Varying a nanobody against a ThiS family protein

The target is a ThiS family protein from unclassified Candidatus Bathyarchaeota, with the sequence: MTAYVKVLLHAAFREIAGEREILEEVGSGSTLKDILGRLGKRYGKDFNEIIDSETGEISSEVLVMVNGKSVRRTDIELRDKDTLMITVPVGGG

The starting nanobody, numbered sequentially rather than by an antibody scheme, is: QVQLVESGGGLVQAGGSLRLSCAASGSISSIQLWGWYRQAPGKQRELVAAILLKSIRVYADSVKGRFTLSRDNAKNTVYLQMNSLKPEDTAVYYCNVYTGTKYWGQGTQVTVSS

Computed backbone of the complex, before any changes:
């Protein structure tokens, strides 16, 4: 049995990735940080600045939601059938 | 409603440097993504570097550590400083802005000779 997380990419992230939705395989103990790292490898891009280097948390410029709830910690565990959404705040002026 | 003017391309020897500029005019307050793509002969257009919103920079792994993207808000311009250039960097470089709509520059040729 293979566990998957659905990853939804919106706005500028969809433009960078060229995809709106992907499935990422997860194992026991897979974290948000692990999945973000795998997205970098998947697209051949360095997304390190999404994570604030001083706090280790998601940058305040980016909106990350797990199952509809905004998150800032990157050490949270992701499990089968979780939905991860990555986007930017609307009206980014 | 956004117009883009690129400059700074050219021919350079491997190991050399170039600086690309992209000046934007029009309504720039809604920019979500501002950066550079490139397209080499026979290849698909790929992201090189972009500023997400105000300050988050995203780089292709192939240019990380060699290219630096910066933004001058007073001049409404982004710059791509390209150091340690390789023949593999040869391509047409396109400025790109995303506001919900994509805008492209005309492209500027960068040629890196060995």
């Amino acid at each position: 049995m293979t566990a998957y997380v659905k990853v939804l990419l919106h706005a500028a992230f969809r433009e960078i990735a060229g995809e709106r939705e992907i499935l990422e395989e997860v194992g026991s103990g897979s974290t948000l940080k692990d999945i973000l790292g795998r997205l970098g490898k998947r697209y051949g891009k360095d997304f390190n600045e999404i994570i604030d280097s001083e706090t280790g948390e998601i940058s305040s410029e980016v909106l990350v939601m797990v199952n509809g709830k905004s998150v800032r910690r990157t050490d949270i565990e992701l499990r089968d059938k979780d939905t991860l959404m990555i986007t930017v705040p609307v009206g980014g002026g | 409603q956004v117009q883009l003017v690129e400059s700074g391309g050219g021919l350079v020897q491997a190991g050399g440097s170039l600086r690309l500029s992209c000046a934007a005019s029009g309504s720039i307050s809604s920019i979500q993504l501002w950066g550079w793509y490139r397209q080499a002969p026979g290849k698909q257009r790929e992201l090189v570097a972009a500023i997400l919103l105000k300050s988050i920079r995203v780089y292709a792994d192939s240019v990380k550590g060699r290219f630096t993207l910066s933004r001058d808000n007073a001049k409404n311009t982004v710059y791509l400083q390209m150091n340690s250039l390789k023949p593999e960097d040869t391509a047409v470089y396109y400025c790109n802005v995303y506001t919900g709509t994509k805008y492209w520059g005309q492209g500027t040729q960068v040629t890196v000779s060995s």

All structures and outcomes here come from computation, not from measurement.

The first variant makes the changes Leu52Ile, Leu53Tyr and Tyr59Glu in the binder's CDR2. Leu52 rests against the target's Ala12 and Phe13, Leu53 meets its Glu61 and Val88, and Tyr59 forms a backbone-to-backbone hydrogen bond with its Asp46. The variant shows better predicted binding and becomes the baseline, with all three changes carried forward. Ile52 additionally reaches the target's Ile16, and Tyr53 extends to its Pro89 and Val90. Glu59 keeps the backbone bond but brings a negative charge near Asp46. The added nonpolar contact plausibly outweighs that repulsion, though no single change can be credited.

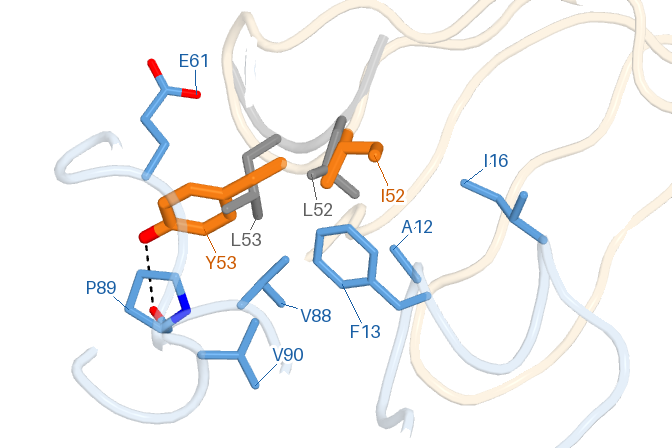
Leu52Ile and Leu53Tyr beside the target's Ala12, Phe13, Ile16, Glu61 and Val88 to Val90, with old side chains gray, new ones orange and target residues blue. Here and below, any dashes link polar atoms that lie close in one sampled model; a bond that most other predictions lack is treated as absent in the text.

Next come Ser55Tyr, Arg57Tyr and Glu59Arg. Ser55 hydrogen-bonds to the target's Glu61, Arg57 forms a salt bridge with its Glu49, and Glu59 lies by its Asp46. With these changes in place, the binder is predicted to fall far short of the baseline. No reliable complex emerges. Arginine ought to suit Asp46, so the lost salt bridge or the added bulk at 55 is the likelier cause.

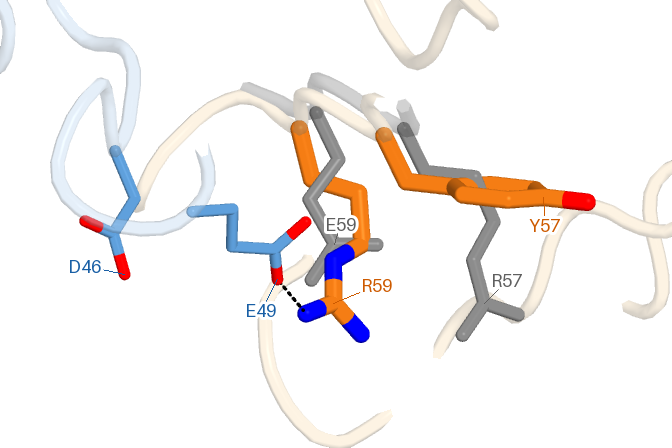
Glu59Arg and Arg57Tyr with the target's Asp46 and Glu49.

Another variant combines Gln32Ser in CDR1 with Val58Ala and Glu59Tyr. Gln32 touches the target's Val88, Val58 sits against its Lys45 and Phe47, and Glu59 pairs with the Asp46 backbone. The binder is now expected to bind much less readily. Ser32 only grazes the target's Ala12, Ala58 retains Phe47 but not Lys45, and Tyr59 keeps the backbone bond. Elsewhere, the binder's Ile52 loses Ala12, while its Tyr98 gains a hydrogen bond to the target's Arg14. The shortened side chains may leave the interface underfilled.

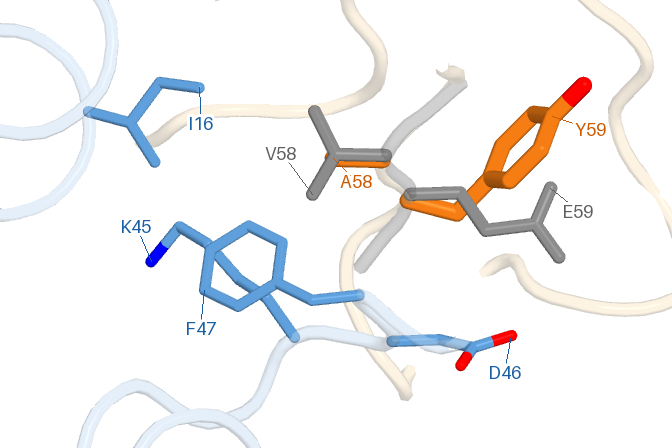
Val58Ala and Glu59Tyr near the target's Ile16, Lys45, Asp46 and Phe47.

Tyr53Asp replaces the ring that lies across the target's Glu61, Val88, Pro89 and Val90. The predicted result is a large regression from the baseline, and the binder cannot be placed with confidence. Aspartate probably offers little to the nonpolar residues while repelling Glu61.

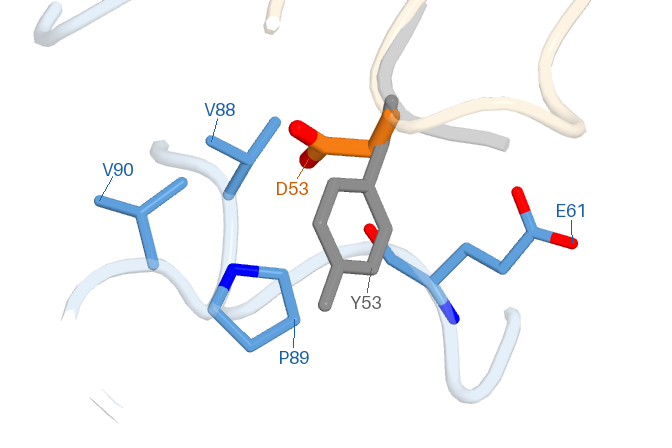
Tyr53Asp overlaid on the baseline's pose, with the target's Glu61, Val88, Pro89 and Val90.

Tyr53Phe removes only the hydroxyl from that same ring beside the target's Glu61 and Val88. This variant shows far poorer predicted binding, with no dependable binding geometry. The contacts do not explain this, since no hydrogen bond to the target is seen for the hydroxyl.

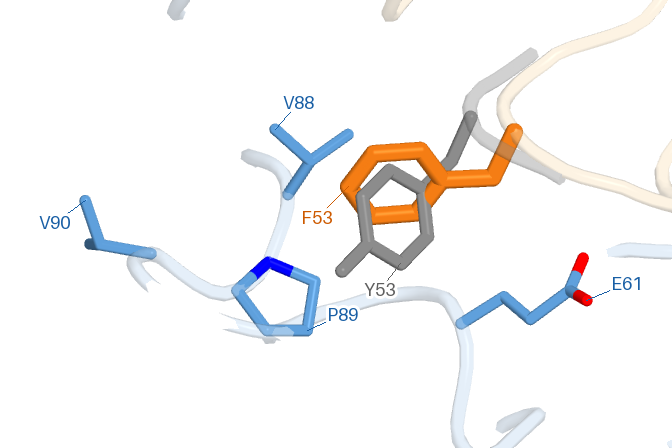
Tyr53Phe with the target's Glu61, Val88, Pro89 and Val90.

Leu33Phe, Ile52Pro and Tyr98Met alter all three CDRs. Leu33 contacts the target's Ala12 and Ile16, Ile52 contacts those and Phe13, and Tyr98 lies against its Ala11 and Glu15. With these changes, the modelled binder appears to underperform the baseline badly and finds no convincing position. All three face the same short stretch of the target, so their effects cannot be separated, though proline could also distort the CDR2 backbone.

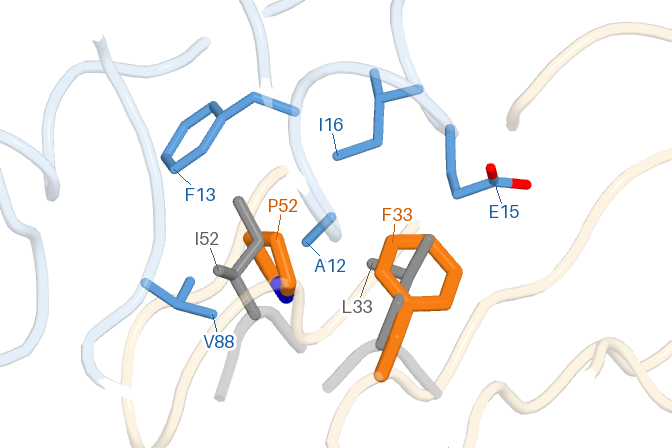
Ile52Pro and Leu33Phe overlaid on the baseline's pose, near the target's Ala12, Phe13, Glu15, Ile16 and Val88.

Arg57Ser changes a residue that holds the target's Glu49 through both a backbone hydrogen bond and a salt bridge. The binder is now predicted to bind less readily. Ser57 preserves the hydrogen bond, but a short, neutral side chain cannot form the salt bridge, which suggests that the charge pair contributes to binding.

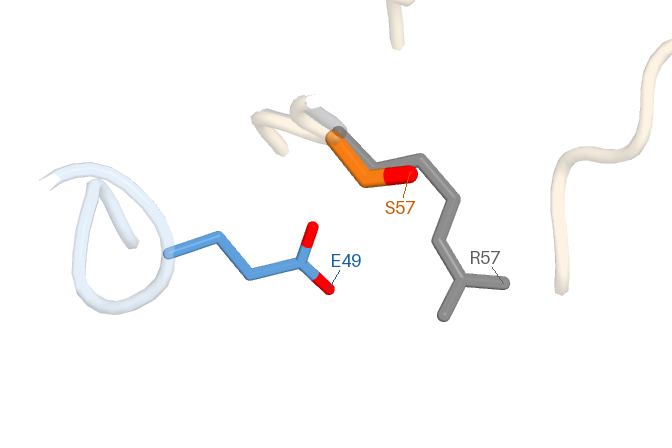
Arg57Ser with the target's Glu49.

Tyr53Asp returns alongside Ile56Asn and Arg57Asn. Tyr53 covers the target's Glu61 and Val88 to Val90, Ile56 lies against its Glu49 and Glu61, and Arg57 pairs with Glu49. The prediction is a steep decline from the baseline, with no trustworthy complex. Asp53 does similar damage alone, so little can be learned about either asparagine.

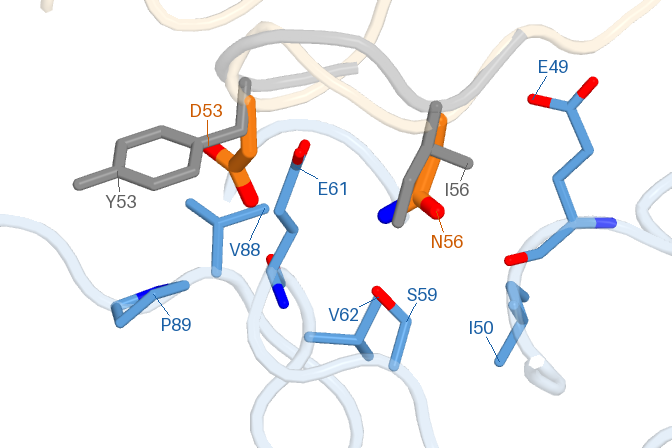
Tyr53Asp and Ile56Asn overlaid on the baseline's pose, with target residues including Glu49, Ile50, Glu61 and Val88.

Leu33Phe now appears alone, replacing the CDR1 leucine that touches the target's Ala12 and Ile16. The variant shows much weaker predicted binding, and its placement is uncertain. A rigid ring may be too large to fit against this helix. This change would by itself be enough to account for the result of the earlier combination containing it.

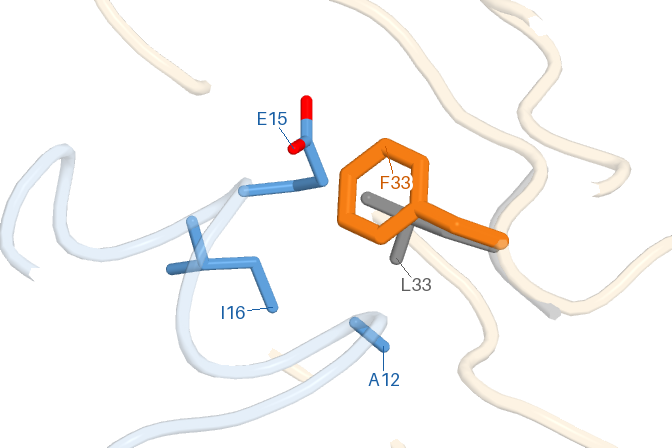
Leu33Phe overlaid on the baseline's pose, beside the target's Ala12, Glu15 and Ile16.

Val58Phe enlarges the residue next to the target's Lys45 and Phe47. With Phe58 in place, the binder is expected to lag far behind the baseline. No credible complex forms in the model. Although a ring might seem a natural partner for Phe47, there is probably too little room here.

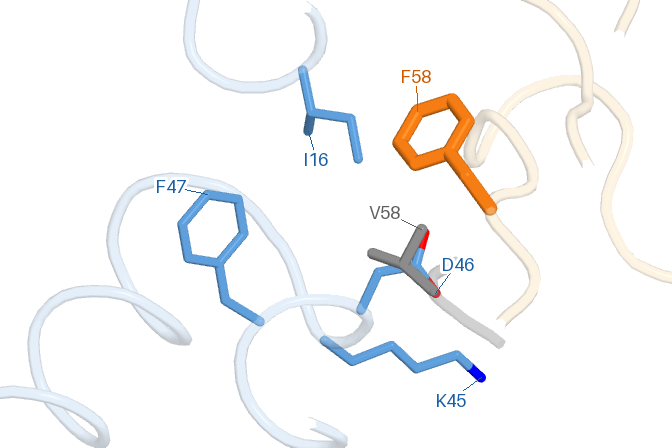
Val58Phe among the target's Ile16, Lys45, Asp46 and Phe47.

Tyr53Leu, Ser55Arg and Val58Trp follow. Tyr53 meets the target's Glu61 and Val88 to Val90, Ser55 hydrogen-bonds to its Glu61, and Val58 touches its Lys45 and Phe47. The binder is now predicted to bind far less readily, without a well-defined position on the target. Tryptophan is larger still than the phenylalanine just tried at 58, making crowding a reasonable suspect, although the other changes may contribute.

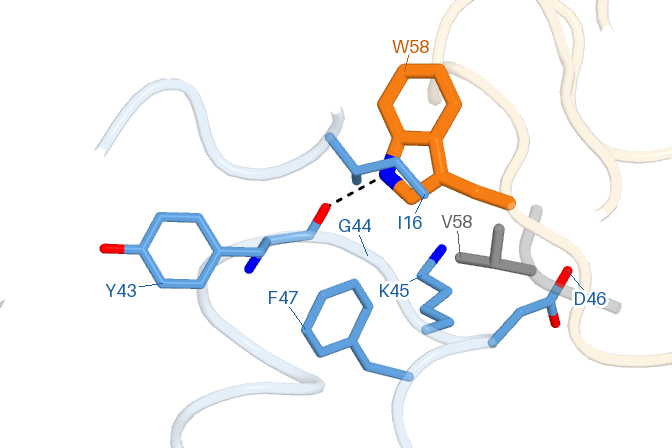
Val58Trp with the target's Ile16 and Tyr43 to Phe47.

Glu59Tyr, on its own, restores the starting residue where the binder's glutamate pairs with the backbone of the target's Asp46 and lies near its charge. The prediction is an improvement, and this variant becomes the baseline, keeping Ile52 and Tyr53. Tyr59 makes the same backbone hydrogen bond, so the gain most likely comes from relieving repulsion. This also points to Gln32Ser, Val58Ala or both as the problem in the earlier variant containing Glu59Tyr.

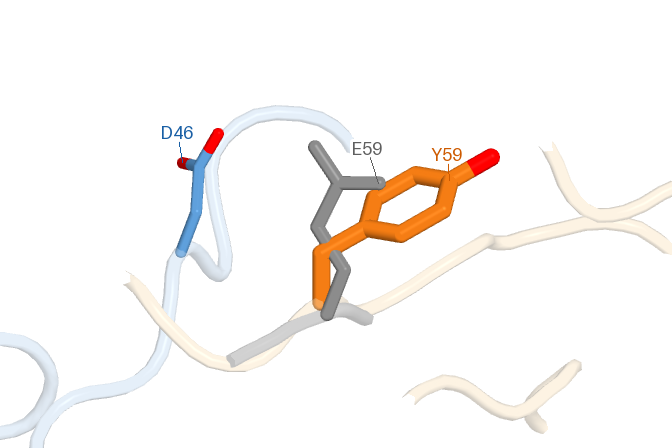
Glu59Tyr with the target's Asp46.

The next variant carries Ile56Ser, Tyr59Ile and Tyr98Met. Ile56 nestles against the target's Glu49 and Glu61, Tyr59 bonds to its Asp46 backbone, and Tyr98 touches its Ala11 and Glu15. The variant shows far poorer predicted binding and yields no reliable complex. Serine may leave a gap at 56, and methionine lacks the flat face of Tyr98, but no change is isolated.

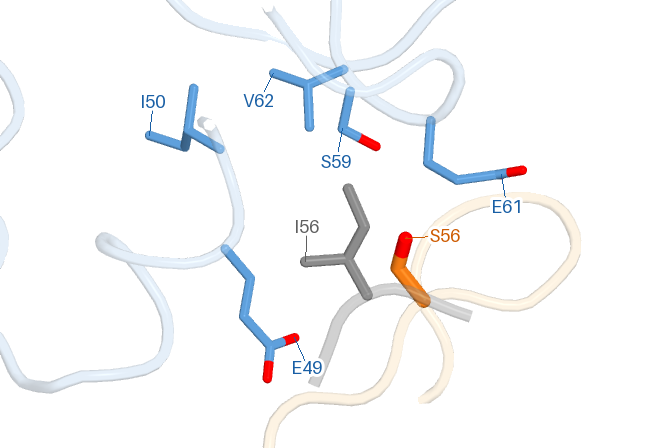
Ile56Ser near the target's Glu49, Ile50, Ser59, Glu61 and Val62.

Ile52Leu, Tyr53Leu and Ser55Ala come together. Ile52 contacts the target's Ala12, Phe13 and Ile16, Tyr53 contacts its Glu61, Val88 and Pro89, and Ser55 hydrogen-bonds to Glu61. With these changes, the binder is predicted to trail the baseline by a wide margin. Leu52 retains only Phe13, Leu53 no longer reaches Pro89, and Ala55 merely brushes Glu49 and Glu61, losing the hydrogen bonding. The binder's Tyr98 picks up Ala12, but that apparently cannot offset the losses.

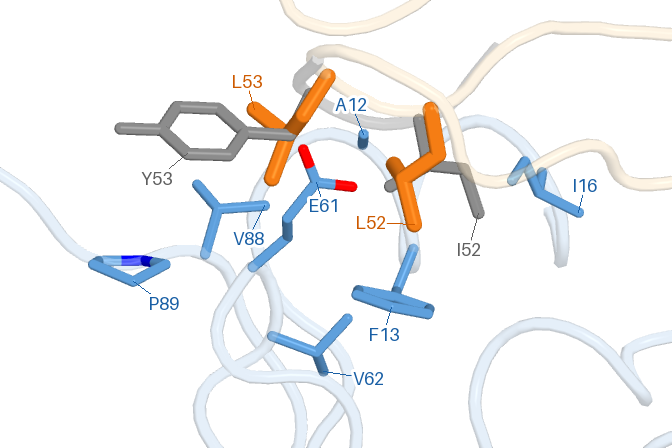
Ile52Leu and Tyr53Leu with target residues including Ala12, Phe13, Ile16, Glu61, Val88 and Pro89.

Tyr53Leu alone swaps out the ring lying against the target's Glu61, Val88 and Pro89. The binder is expected to bind about as before, and the baseline keeps Tyr53. Leu53 still touches Glu61 and Val88, so reaching Pro89 seems dispensable. The preceding decline therefore more likely involves Ile52Leu, Ser55Ala or both. Why leucine is tolerated here when phenylalanine was not remains unexplained.

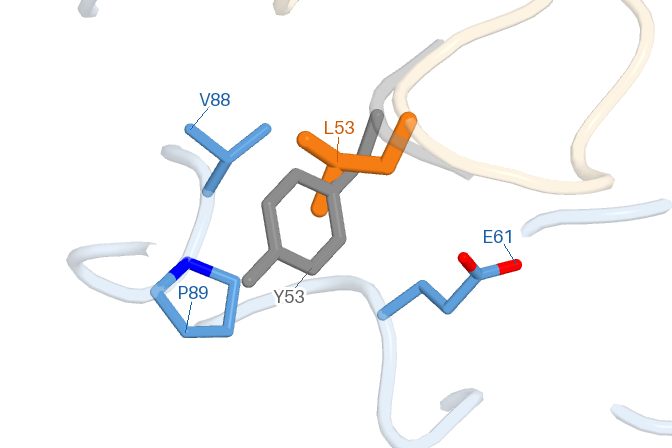
Tyr53Leu with the target's Glu61, Val88 and Pro89.

Leu33Pro, Ile56Val and Tyr59Phe make up another variant. Leu33 touches the target's Ala12 and Ile16, Ile56 its Glu49 and Glu61, and Tyr59 its Asp46 backbone. The computed outcome is a large step down from the baseline, with no confident placement. Proline is the most drastic change and could reshape CDR1, but the two milder ones cannot be cleared.

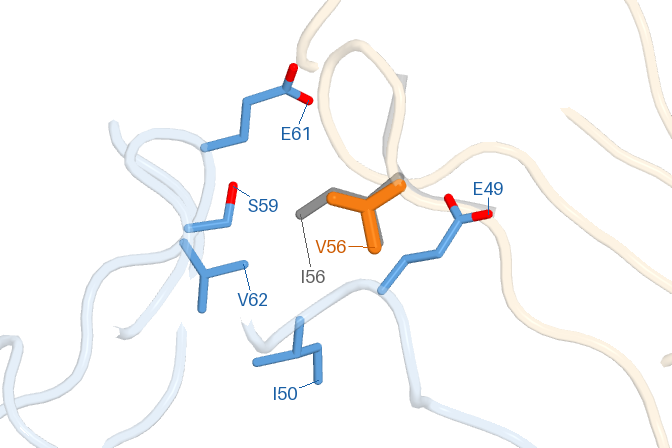
Ile56Val overlaid on the baseline's pose, near the target's Glu49, Ile50, Ser59, Glu61 and Val62.

Ile52Met and Tyr53Lys are combined with Tyr59Phe. Ile52 fits against the target's Ala12, Phe13 and Ile16, Tyr53 against its Glu61, Val88 and Pro89, and Tyr59 pairs with its Asp46 backbone. This variant shows much poorer predicted binding, and no convincing complex emerges. Lysine could in principle pair with Glu61, but it and the flexible methionine may fit the nonpolar surfaces poorly. The part played by Phe59 is unknown.

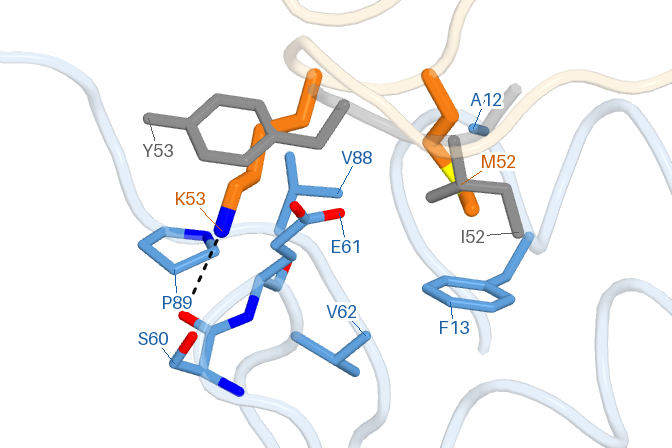
Ile52Met and Tyr53Lys with target residues including Ala12, Phe13, Glu61, Val88 and Pro89.

The best design overall is the baseline reached with Glu59Tyr. It differs from the start only by Leu52Ile and Leu53Tyr, has a confidently modelled interface and is predicted to bind far better. Its sequence is: QVQLVESGGGLVQAGGSLRLSCAASGSISSIQLWGWYRQAPGKQRELVAAIIYKSIRVYADSVKGRFTLSRDNAKNTVYLQMNSLKPEDTAVYYCNVYTGTKYWGQGTQVTVSS

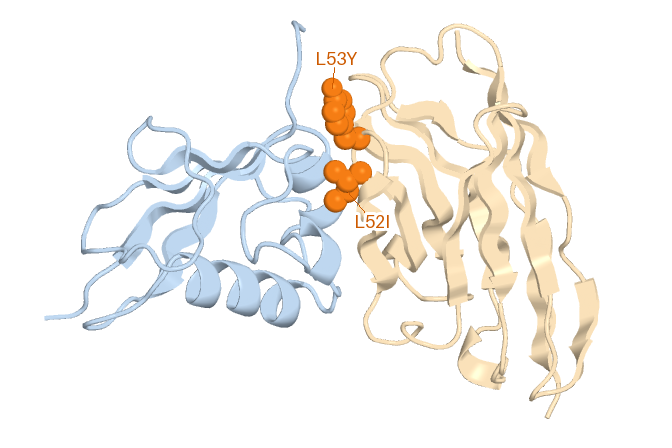
The whole final complex, with the target pale blue, the binder pale orange and the side chains that differ from the start shown as orange spheres.

The predictions favor a binder whose CDR2 carries most of the interface, with medium-sized aliphatic side chains against the target's Ala12, Phe13 and Ile16: leucine at 33 and isoleucine at 52. Ile52 probably supplies much of the gain, since returning position 53 to leucine makes little difference. That position takes tyrosine or leucine against the target's Val88, while valine suits position 58 beside its Phe47.

The target's acidic residues appear to want polar or positive partners: Arg57 for Glu49, Ser55 for Glu61, and a neutral Tyr59 bonding through its backbone to Asp46. The binder's Ile56 and Tyr98 seem worth keeping, though they, like Ser55, are only varied in combinations. The unvaried contacts include framework Leu47 and Asp61 near the target's Lys45, and salt bridges from Lys64 to its Asp46 and from Lys102 to its Glu15. The predictions argue against negative charge at 53 or 59, phenylalanine at 33, 53 or 58, and giving up the salt bridge at 57.